The target is a phage protein.

Target sequence: MGNIPTPKANNFLEELKTIPHLIETLERDANLMSRSLVKSPQWSDMKVSGGVKQSQEDKNIKMLHMVSYYSDQIERLKDRRQEMANLIVQSMGICESHVLLTTYLDCDGDYERARERLNIGNRNKYFMFVRRGKESLELILKNTN

Starting binder: DDDDDELTDEEYRRAYEYLLRLAREFFRRTIRRLLRRARDRDDRRRVRRAIRKARRRFRRLLRRLERAYEERR

A model of the two together, with the target as the first chain:
């Protein structure tokens, strides 16, 4: 019956569930840019033209800068994901941690998919652990404000 | 069956194994990043201290996970 509002925990978990998608998107974009860089050496046999060669070299340098930028952003997101998951593990029991991380980190907030992966058939039991995890997380987040 | 409000032994085992796997992955990533920093910044003493601290935190987490699992059984 603990009906404690958990707005900080809810916001935390919404951020956590978006991180894998952001990483996947950035990795895909960085990979596409890397393929463009590899293709550029194949075109180095093109006509020697100062304007064309300089334009291609400028394009390649800009792409390397963008790939480095994407790599930095991906690492920041992985750091944030790790920090958030560690806070969950440290702030509650192992069962609540497993339930929250499976639900929000692995299953995109999809309760049915998470229950299936966790092999918890009883819906009330599953949501009890979600609620307990959110309450524990809320208390920790209030204290770190 | 026994208690609708508590996880079964199998559910506890899955939780323990999941968290252990996650802890190892995070520790491995932390070490990899610290070693890369050592190459880039030439700050080997600070990195060495950080690695020892990360290893101590990892060991404490492992002991906590083992205690929680064993106390259940």
């Amino acid at each position: 019956m603990g009906n404690i509002p958990t707005p900080k925990a809810n916001n935390f978990l919404e951020e956590l569930k978006t991180i894998p998608h952001l990483i996947e998107t950035l990795e895909r974009d960085a990979n596409l840019m890397s393929r463009s860089l590899v293709k550029s050496p194949q075109w180095s046999d093109m006509k020697v033209s100062g304007g064309v060669k300089q334009s291609q070299e400028d394009k390649n340098i800009k792409m390397l800068h963008m790939v480095s930028y994407y790599s930095d952003q991906i690492e920041r997101l992985k750091d944030r994901r790790q920090e958030m998951a560690n806070l969950i593990v440290q702030s509650m029991g192992i069962c609540e941690s497993h339930v929250l991380l499976t639900t929000y980190l692995d299953c995109d907030g999809d309760y049915e998919r998470a229950r299936e992966r966790l092999n918890i058939g009883n819906r009330n039991k599953y949501f009890m652990f979600v609620r307990r995890g959110k309450e524990s997380l809320e208390l920790i987040l209030k204290n770190t404000n | 069956d026994d208690d609708d409000d508590e996880l079964t032994d199998e559910e506890y085992r899955r939780a323990y194994e999941y968290l252990l796997r996650l802890a190892r992955e995070f520790f491995r990533r932390t070490i990899r990043r610290l070693l890369r920093r050592a190459r880039d910044r030439d700050d080997r003493r600070r990195v060495r201290r950080a690695i020892r601290k990360a290893r101590r935190r990892f060991r404490r987490l492992l002991r906590r996970l083992e205690r929680a699992y064993e106390e259940r059984r």

All structures and binding effects described here come from computation, and none has been measured.

## Step 1: Three swaps on the first helix

Y12L+Y16A+R29H is predicted to weaken binding. The binder's Arg29 forms salt bridges with the target's Glu75 and Asp79, while the shorter, mostly neutral histidine trades these for a hydrogen bond to Asp79. Leu12 keeps Tyr12's contact with target Ile94 but loses Cys95, and Ala16 gives up a faint touch. The lost charge pairing is a plausible cost, though it isn't tested alone.

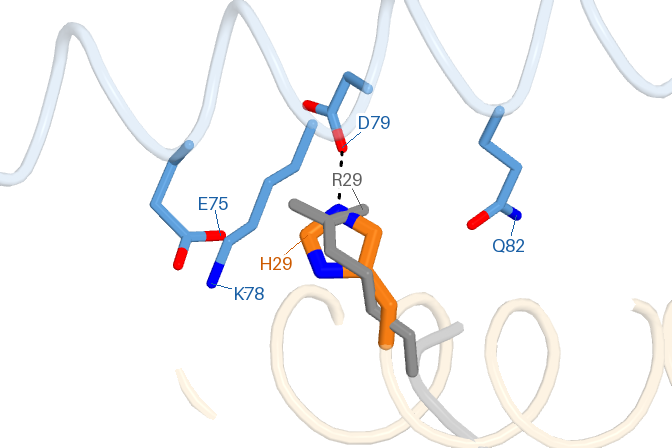
R29H beside target Glu75, Lys78, Asp79 and Gln82, with the old side chain gray, the new one orange and the target's residues blue. Dashes in these pictures mark polar contacts in a single prediction; the text counts only contacts that most of the models share.

## Step 2: The opening loop and position 33

D5N+L7P+R33H leaves predicted binding about level, so the starting binder remains the working design. Asn5 rests on target Met128 as aspartate did. Pro7 holds on to target Cys95 and Phe129 but not Ile120 or Lys125, and His33 drops the salt bridges to Glu75 and Asp79. Those lost contacts seem dispensable, unless the swaps offset each other.

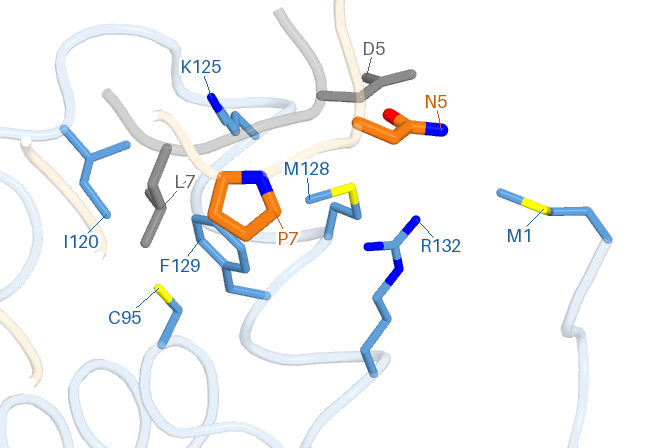
L7P and D5N with target Cys95, Ile120, Lys125, Met128 and Phe129.

## Step 3: Positions 18, 33 and 36

With Y18L+R33H+R36Y, the binder is much less likely to bind, by the model, and has no reliable placement on the target. Its Tyr18 had lain against target His98 and Leu101 while hydrogen-bonding to Asp106, a bond leucine's side chain cannot make. Since R33H was tolerated in step 2 and Arg36 only grazes the target, Y18L is the leading suspect.

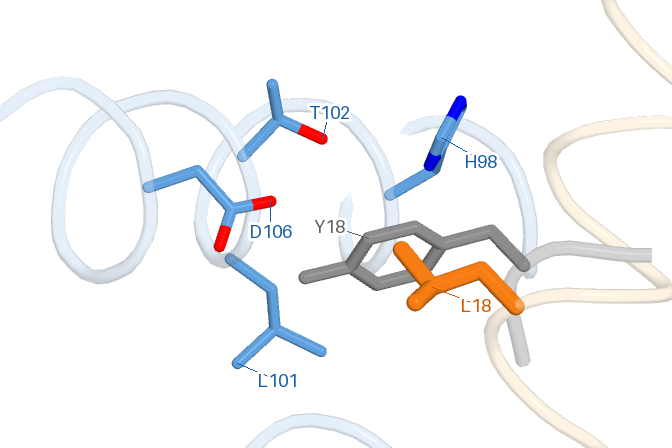
Y18L among target His98, Leu101, Thr102 and Asp106.

## Step 4: A swap on each helix

E11Q+A68K comes out ahead in the prediction and becomes the working design. On the binder's second helix, Lys68 keeps alanine's contact with target Ile94 and reaches the backbone of Val89 and Met92, taking over hydrogen bonds from binder Arg64. Lysine suits this spot, with a greasy stem and a tip that donates to backbone carbonyls. Gln11 exchanges a salt bridge with target Lys125 for a hydrogen bond to Asn119's backbone. Either swap could contribute.

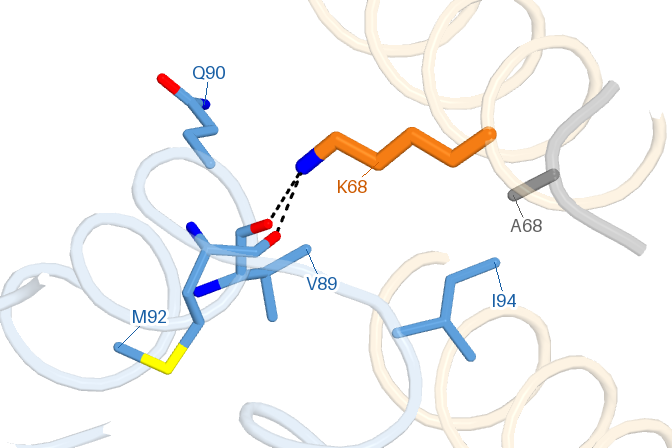
A68K near target Val89, Gln90, Met92 and Ile94.

## Step 5: Positions 6, 7 and 69

The modelled interaction gets weaker with E6Q+L7Y+Y69A. The binder's Tyr7 keeps leucine's contacts and adds packing against target Val99 and a hydrogen bond to His98. Gln6 retains its backbone bond to target Lys125, and position 69 only skims Ile94 before and after. The contacts don't explain the decline.

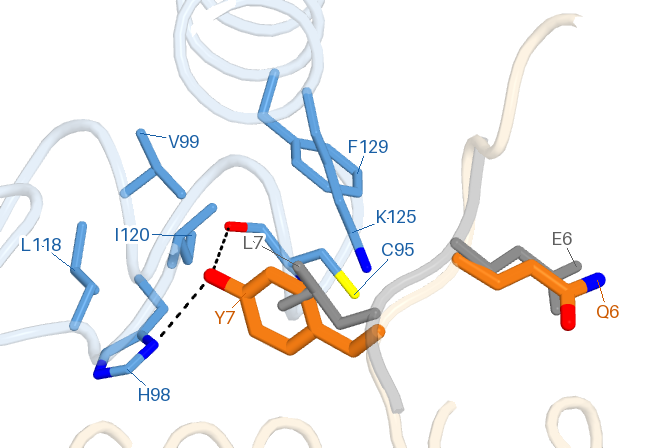
L7Y and E6Q with target Cys95, His98, Val99, Ile120, Lys125 and Phe129.

## Step 6: Acids along the first helix

Y18D+L22E+R33E is predicted to destabilize the complex severely, and no dependable binding mode emerges. Asp18 removes the binder's aromatic ring and puts negative charge where target Asp106 was a partner. Glu22 replaces a leucine facing target Ala85, Val89, Leu101 and Leu105, and Glu33 reverses the charge opposite Glu75 and Asp79. Repulsion and buried charge are both reasonable explanations.

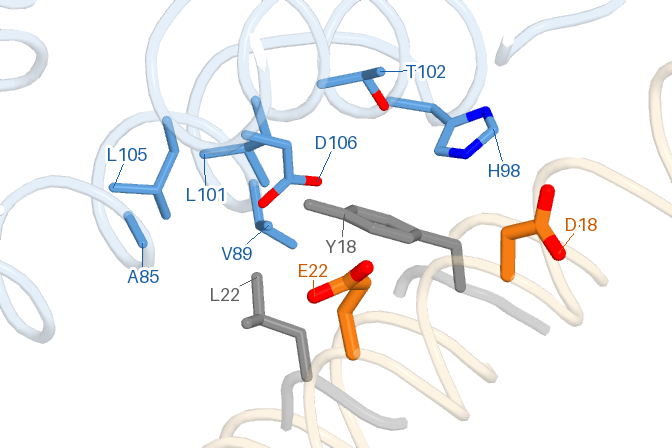
Y18D and L22E facing target Ala85, Val89, His98, Leu101, Leu105 and Asp106.

## Step 7: Positions 7, 14 and 16

L7V+R14S+Y16F comes out behind in the prediction. The binder's Val7 touches target Cys95 and Phe129 but no longer Ile120, and Ser14 sheds light contacts with Arg117, Leu118 and Asn119. Phe16 brushes Ile94 just as tyrosine did. Proline also lost Ile120 in step 2 with no net penalty, so the cause is unclear.

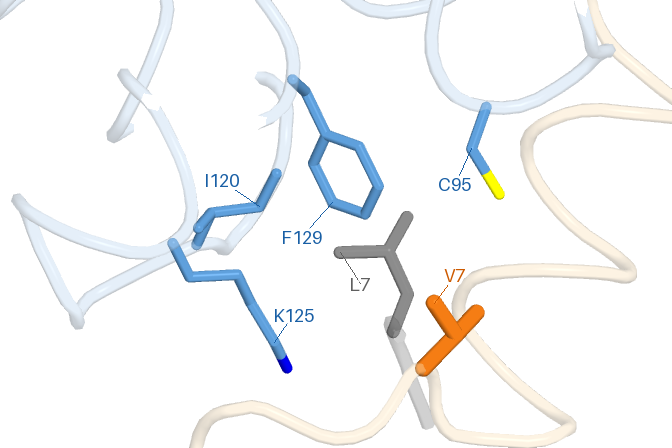
L7V beside target Cys95, Ile120, Lys125 and Phe129.

## Step 8: Positions 11, 26 and 36

Q11E+F26W+R36K makes little difference to predicted binding and is not kept. The binder's Glu11 restores the salt bridge with target Lys125. Trp26 adds Asn86 to phenylalanine's packing on Gln82 and Ala85, but the hydrogen bonds from binder positions 26 and 30 to Gln82 disappear. Lys36 makes no lasting contact. A larger ring apparently fits, without evident benefit.

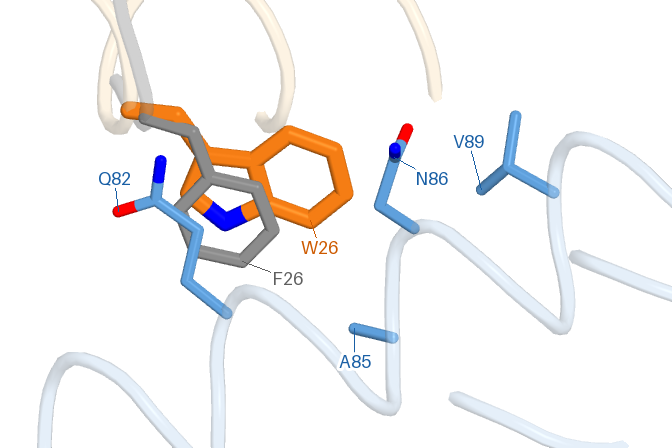
F26W against target Gln82, Ala85, Asn86 and Val89.

## Step 9: The loop and both helices

L7P+R33H+R64L is predicted to strengthen binding, and all three swaps join the working design. The binder's Pro7 sits on target Cys95 and Phe129, and His33 replaces its salt bridges with packing and a hydrogen bond to Glu75. Leu64 packs against target Gln90, whose backbone arginine had bonded. Binder Gln11 also switches to target Lys125. L7P and R33H were part of the neutral step 2, which hints at Leu64, but the background has changed since.

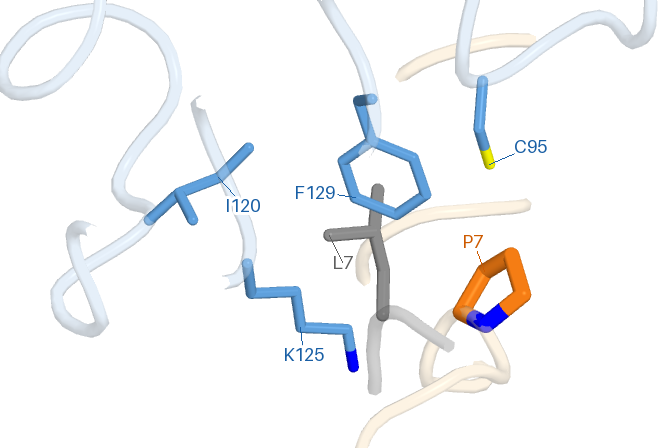
L7P with target Cys95, Ile120, Lys125 and Phe129.

## Step 10: Positions 12, 15 and 29

Y12K+A15L+R29L falls far behind in the prediction, and the model cannot place the binder with confidence. Its Tyr12 had covered target Ile94 and Cys95, and Ala15 had nestled against those residues and His98. Lysine may bring unwelcome charge to this patch, and leucine may be too large for alanine's space. Leu29 also cannot form arginine's salt bridges with target Glu75 and Asp79.

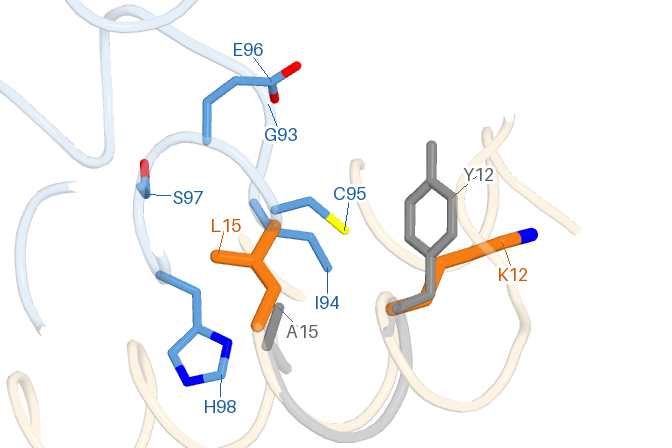
A15L and Y12K, laid onto the earlier design's pose, near target Ile94, Cys95 and His98.

## Step 11: Positions 30, 42 and 72

T30E+D42G+R72E is predicted to stabilize the complex and is carried forward. The binder's Arg72 had no lasting partner, whereas Glu72 packs against target Gly93 and hydrogen-bonds to the backbone of Ile94. A carboxylate is well suited to an exposed backbone NH near the start of a helix. Glu30 keeps threonine's bond to target Gln82, and position 42 stays out of contact. Glu72 offers the most visible explanation, although it isn't isolated.

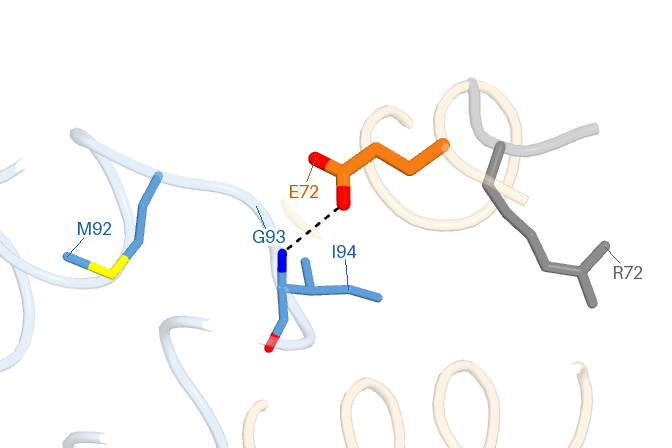
R72E beside target Met92, Gly93 and Ile94.

## Step 12: Positions 7 and 18

With P7V+Y18H, the modelled interaction gets much weaker. The binder's Val7 keeps proline's partners, but His18 engages only target His98 and loses Leu101 and Asp106. The whole binder shifts, pulling its Ala15 and Leu19 off target Ile94. This suggests that tyrosine's reach helps set the binder's position, though Val7 may share the cost.

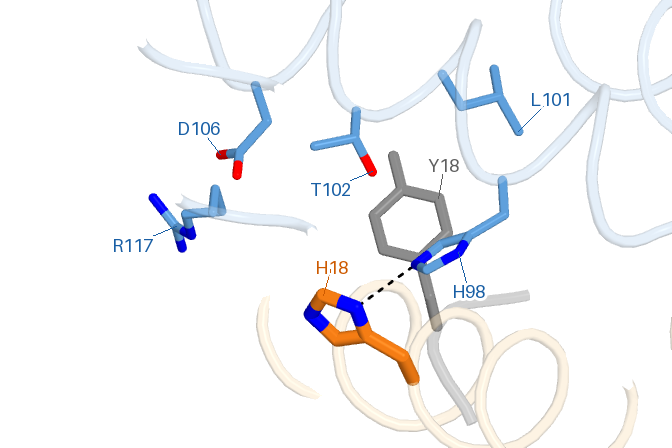
Y18H with target His98, Leu101, Thr102, Asp106 and Arg117.

## Step 13: Positions 5, 6 and 22

D5E+E6D+L22W is predicted to weaken binding sharply. The binder's Glu5 keeps a salt bridge with target Arg132 but loses the backbone hydrogen bond to it, while Asp6 still bonds to Lys125. Trp22 presses on target Gln82, Ala85 and Leu105, filling more space than leucine. Binder Phe26 then loses Ala85 and Glu30 loses Gln82, so the big ring may be displacing its neighbours.

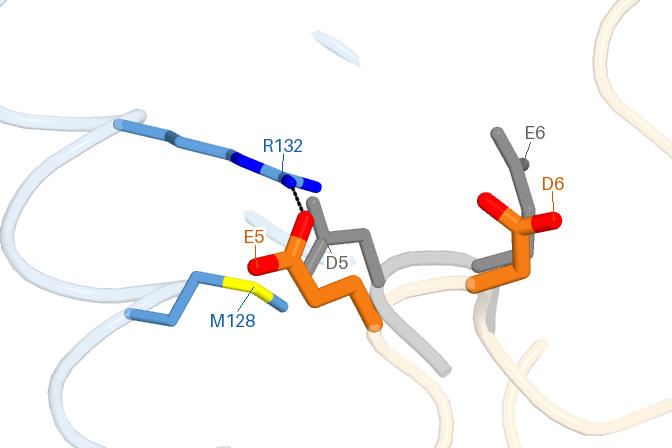
D5E and E6D near target Met128 and Arg132.

## Step 14: Positions 19, 22 and 68

The L19K+L22Y+K68N variant is far less likely to bind, by the model, which finds no convincing arrangement for it. The binder's Leu19 had packed against target Ile94 and Ser97, where a charge is probably costly. Tyr22 again brings a large ring, and Asn68 may be too short to reproduce lysine's bond to the backbone of target Met92. Their separate effects are unknown.

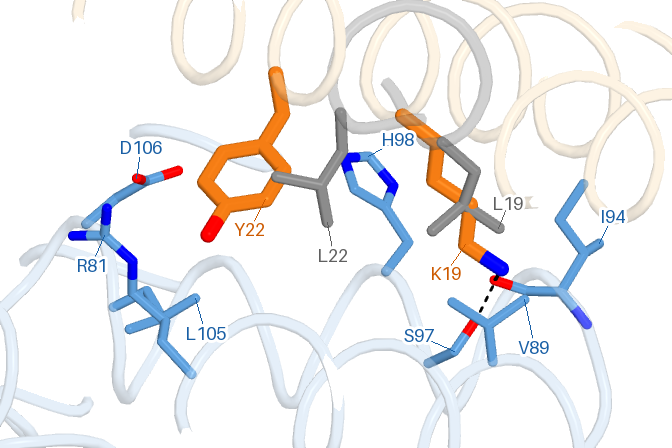
L19K and L22Y with target Val89, Ile94, Ser97, His98 and Leu105.

## Step 15: Positions 14 and 72

Predicted binding holds steady with R14A+E72Q, and the working design stays as it is. The binder's Ala14 gives up only glancing contacts. Gln72 reproduces glutamate's packing on target Gly93 and its bond to Ile94's backbone, suggesting that hydrogen bonding matters more here than negative charge.

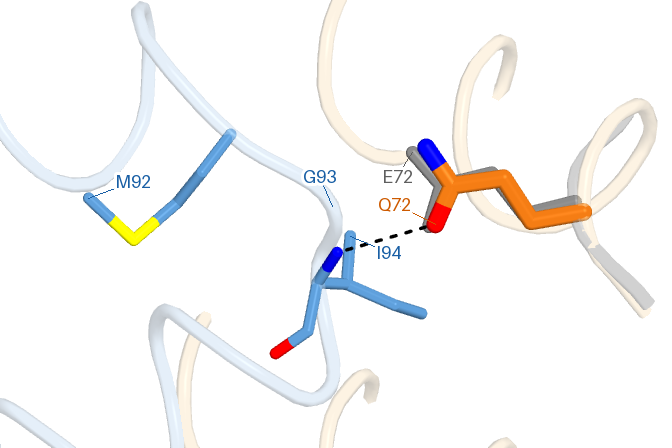
E72Q next to target Met92, Gly93 and Ile94.

## Step 16: Positions 5, 22 and 68

D5Y+L22M+K68I is predicted to destabilize the complex substantially. The binder's Tyr5 lies along target Asn124, Lys125 and Met128 but forfeits the salt bridge and backbone bond to Arg132. Ile68 keeps target Ile94 and loses the bond to Met92, while Met22 settles against Ala85 and Leu101. Binder Glu30 also lets go of target Gln82. The added packing seemingly cannot replace these polar links.

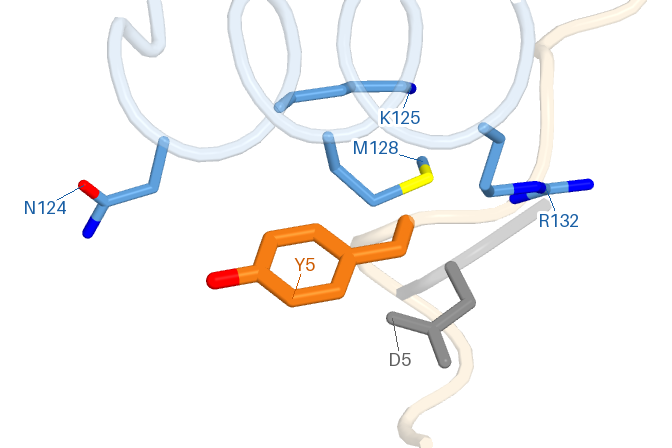
D5Y with target Asn124, Lys125, Met128 and Arg132.

## Step 17: Positions 14, 15 and 64

R14K+A15D+L64M comes out a long way behind in the prediction. The binder's Asp15 gains a hydrogen bond to target His98, but puts a charge against Ile94 and Cys95, where shedding water is probably expensive. Binder Asp5, Glu6 and Gln11 also lose hydrogen bonds to the target. Lys14 remains peripheral and Met64 adds target Val89, leaving Asp15 the likeliest cause.

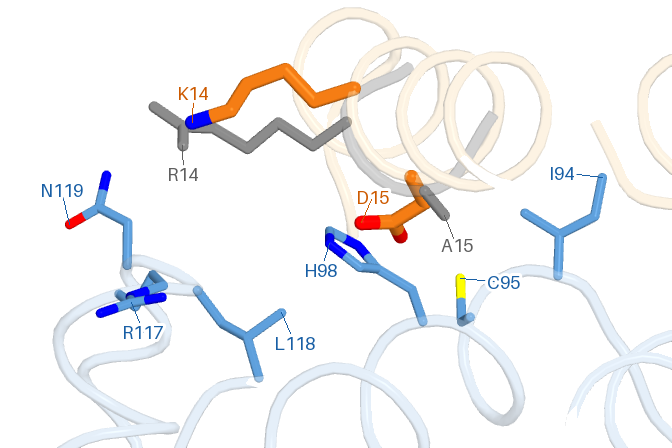
A15D and R14K near target Ile94, Cys95, His98 and Asn119.

## Step 18: Positions 33 and 68

The modelled interaction weakens with H33K+K68A. The binder's Lys33 trades packing on target Glu75 for a salt bridge with Asp79. Ala68 loses the backbone bond to target Met92 and most of its contact with Ile94. Together with step 4, this supports a role for Lys68, though neither step changes it alone.

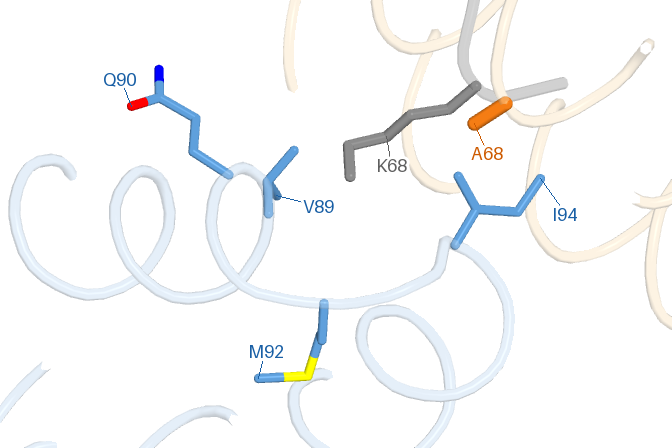
K68A beside target Val89, Gln90, Met92 and Ile94.

## The resulting binder

The best design is the one from step 11, carrying L7P+E11Q+T30E+R33H+D42G+R64L+A68K+R72E. It is predicted to bind far more strongly than the starting binder, with a confidently modelled interface.

Final sequence: DDDDDEPTDEQYRRAYEYLLRLAREFFRREIRHLLRRARDRGDRRRVRRAIRKARRRFRRLLRLLERKYEEER

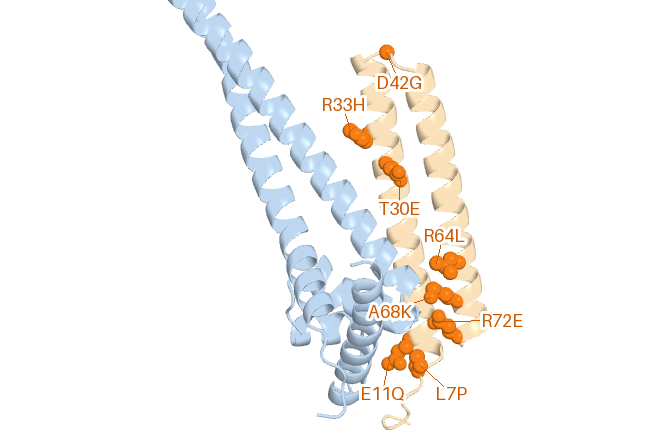
The whole final complex, with the target pale blue, the binder pale orange and the side chains that differ from the start as orange spheres.

## What this target wants

The predictions favor a largely nonpolar face on the binder's first helix: Tyr12, a small Ala15 and Leu19 around target Ile94, with Tyr18 spanning His98, Leu101 and Asp106. Further along, they favor leucine at 22, an aromatic ring at 26 against target Gln82 and Ala85, and Arg29 paired with Glu75 and Asp79.

At the edges, the preferred side chains are Asp5 beside target Arg132, Pro7 on Cys95 and Phe129, and Leu64 against Gln90. The target's backbone from Met92 to Ile94 appears to reward long polar side chains, namely lysine at binder position 68 and glutamate or glutamine at 72. Arginine seems unnecessary at binder positions 14 and 33.

The models argue against replacing the binder's Tyr18 or Lys68, adding charge at 12, 15, 19 or 22, and adding bulk at 15 or 22. Because every swap came with others, these preferences are inferences from combinations. Across them, preserving the central fit and polar links is favored over simply adding contacts.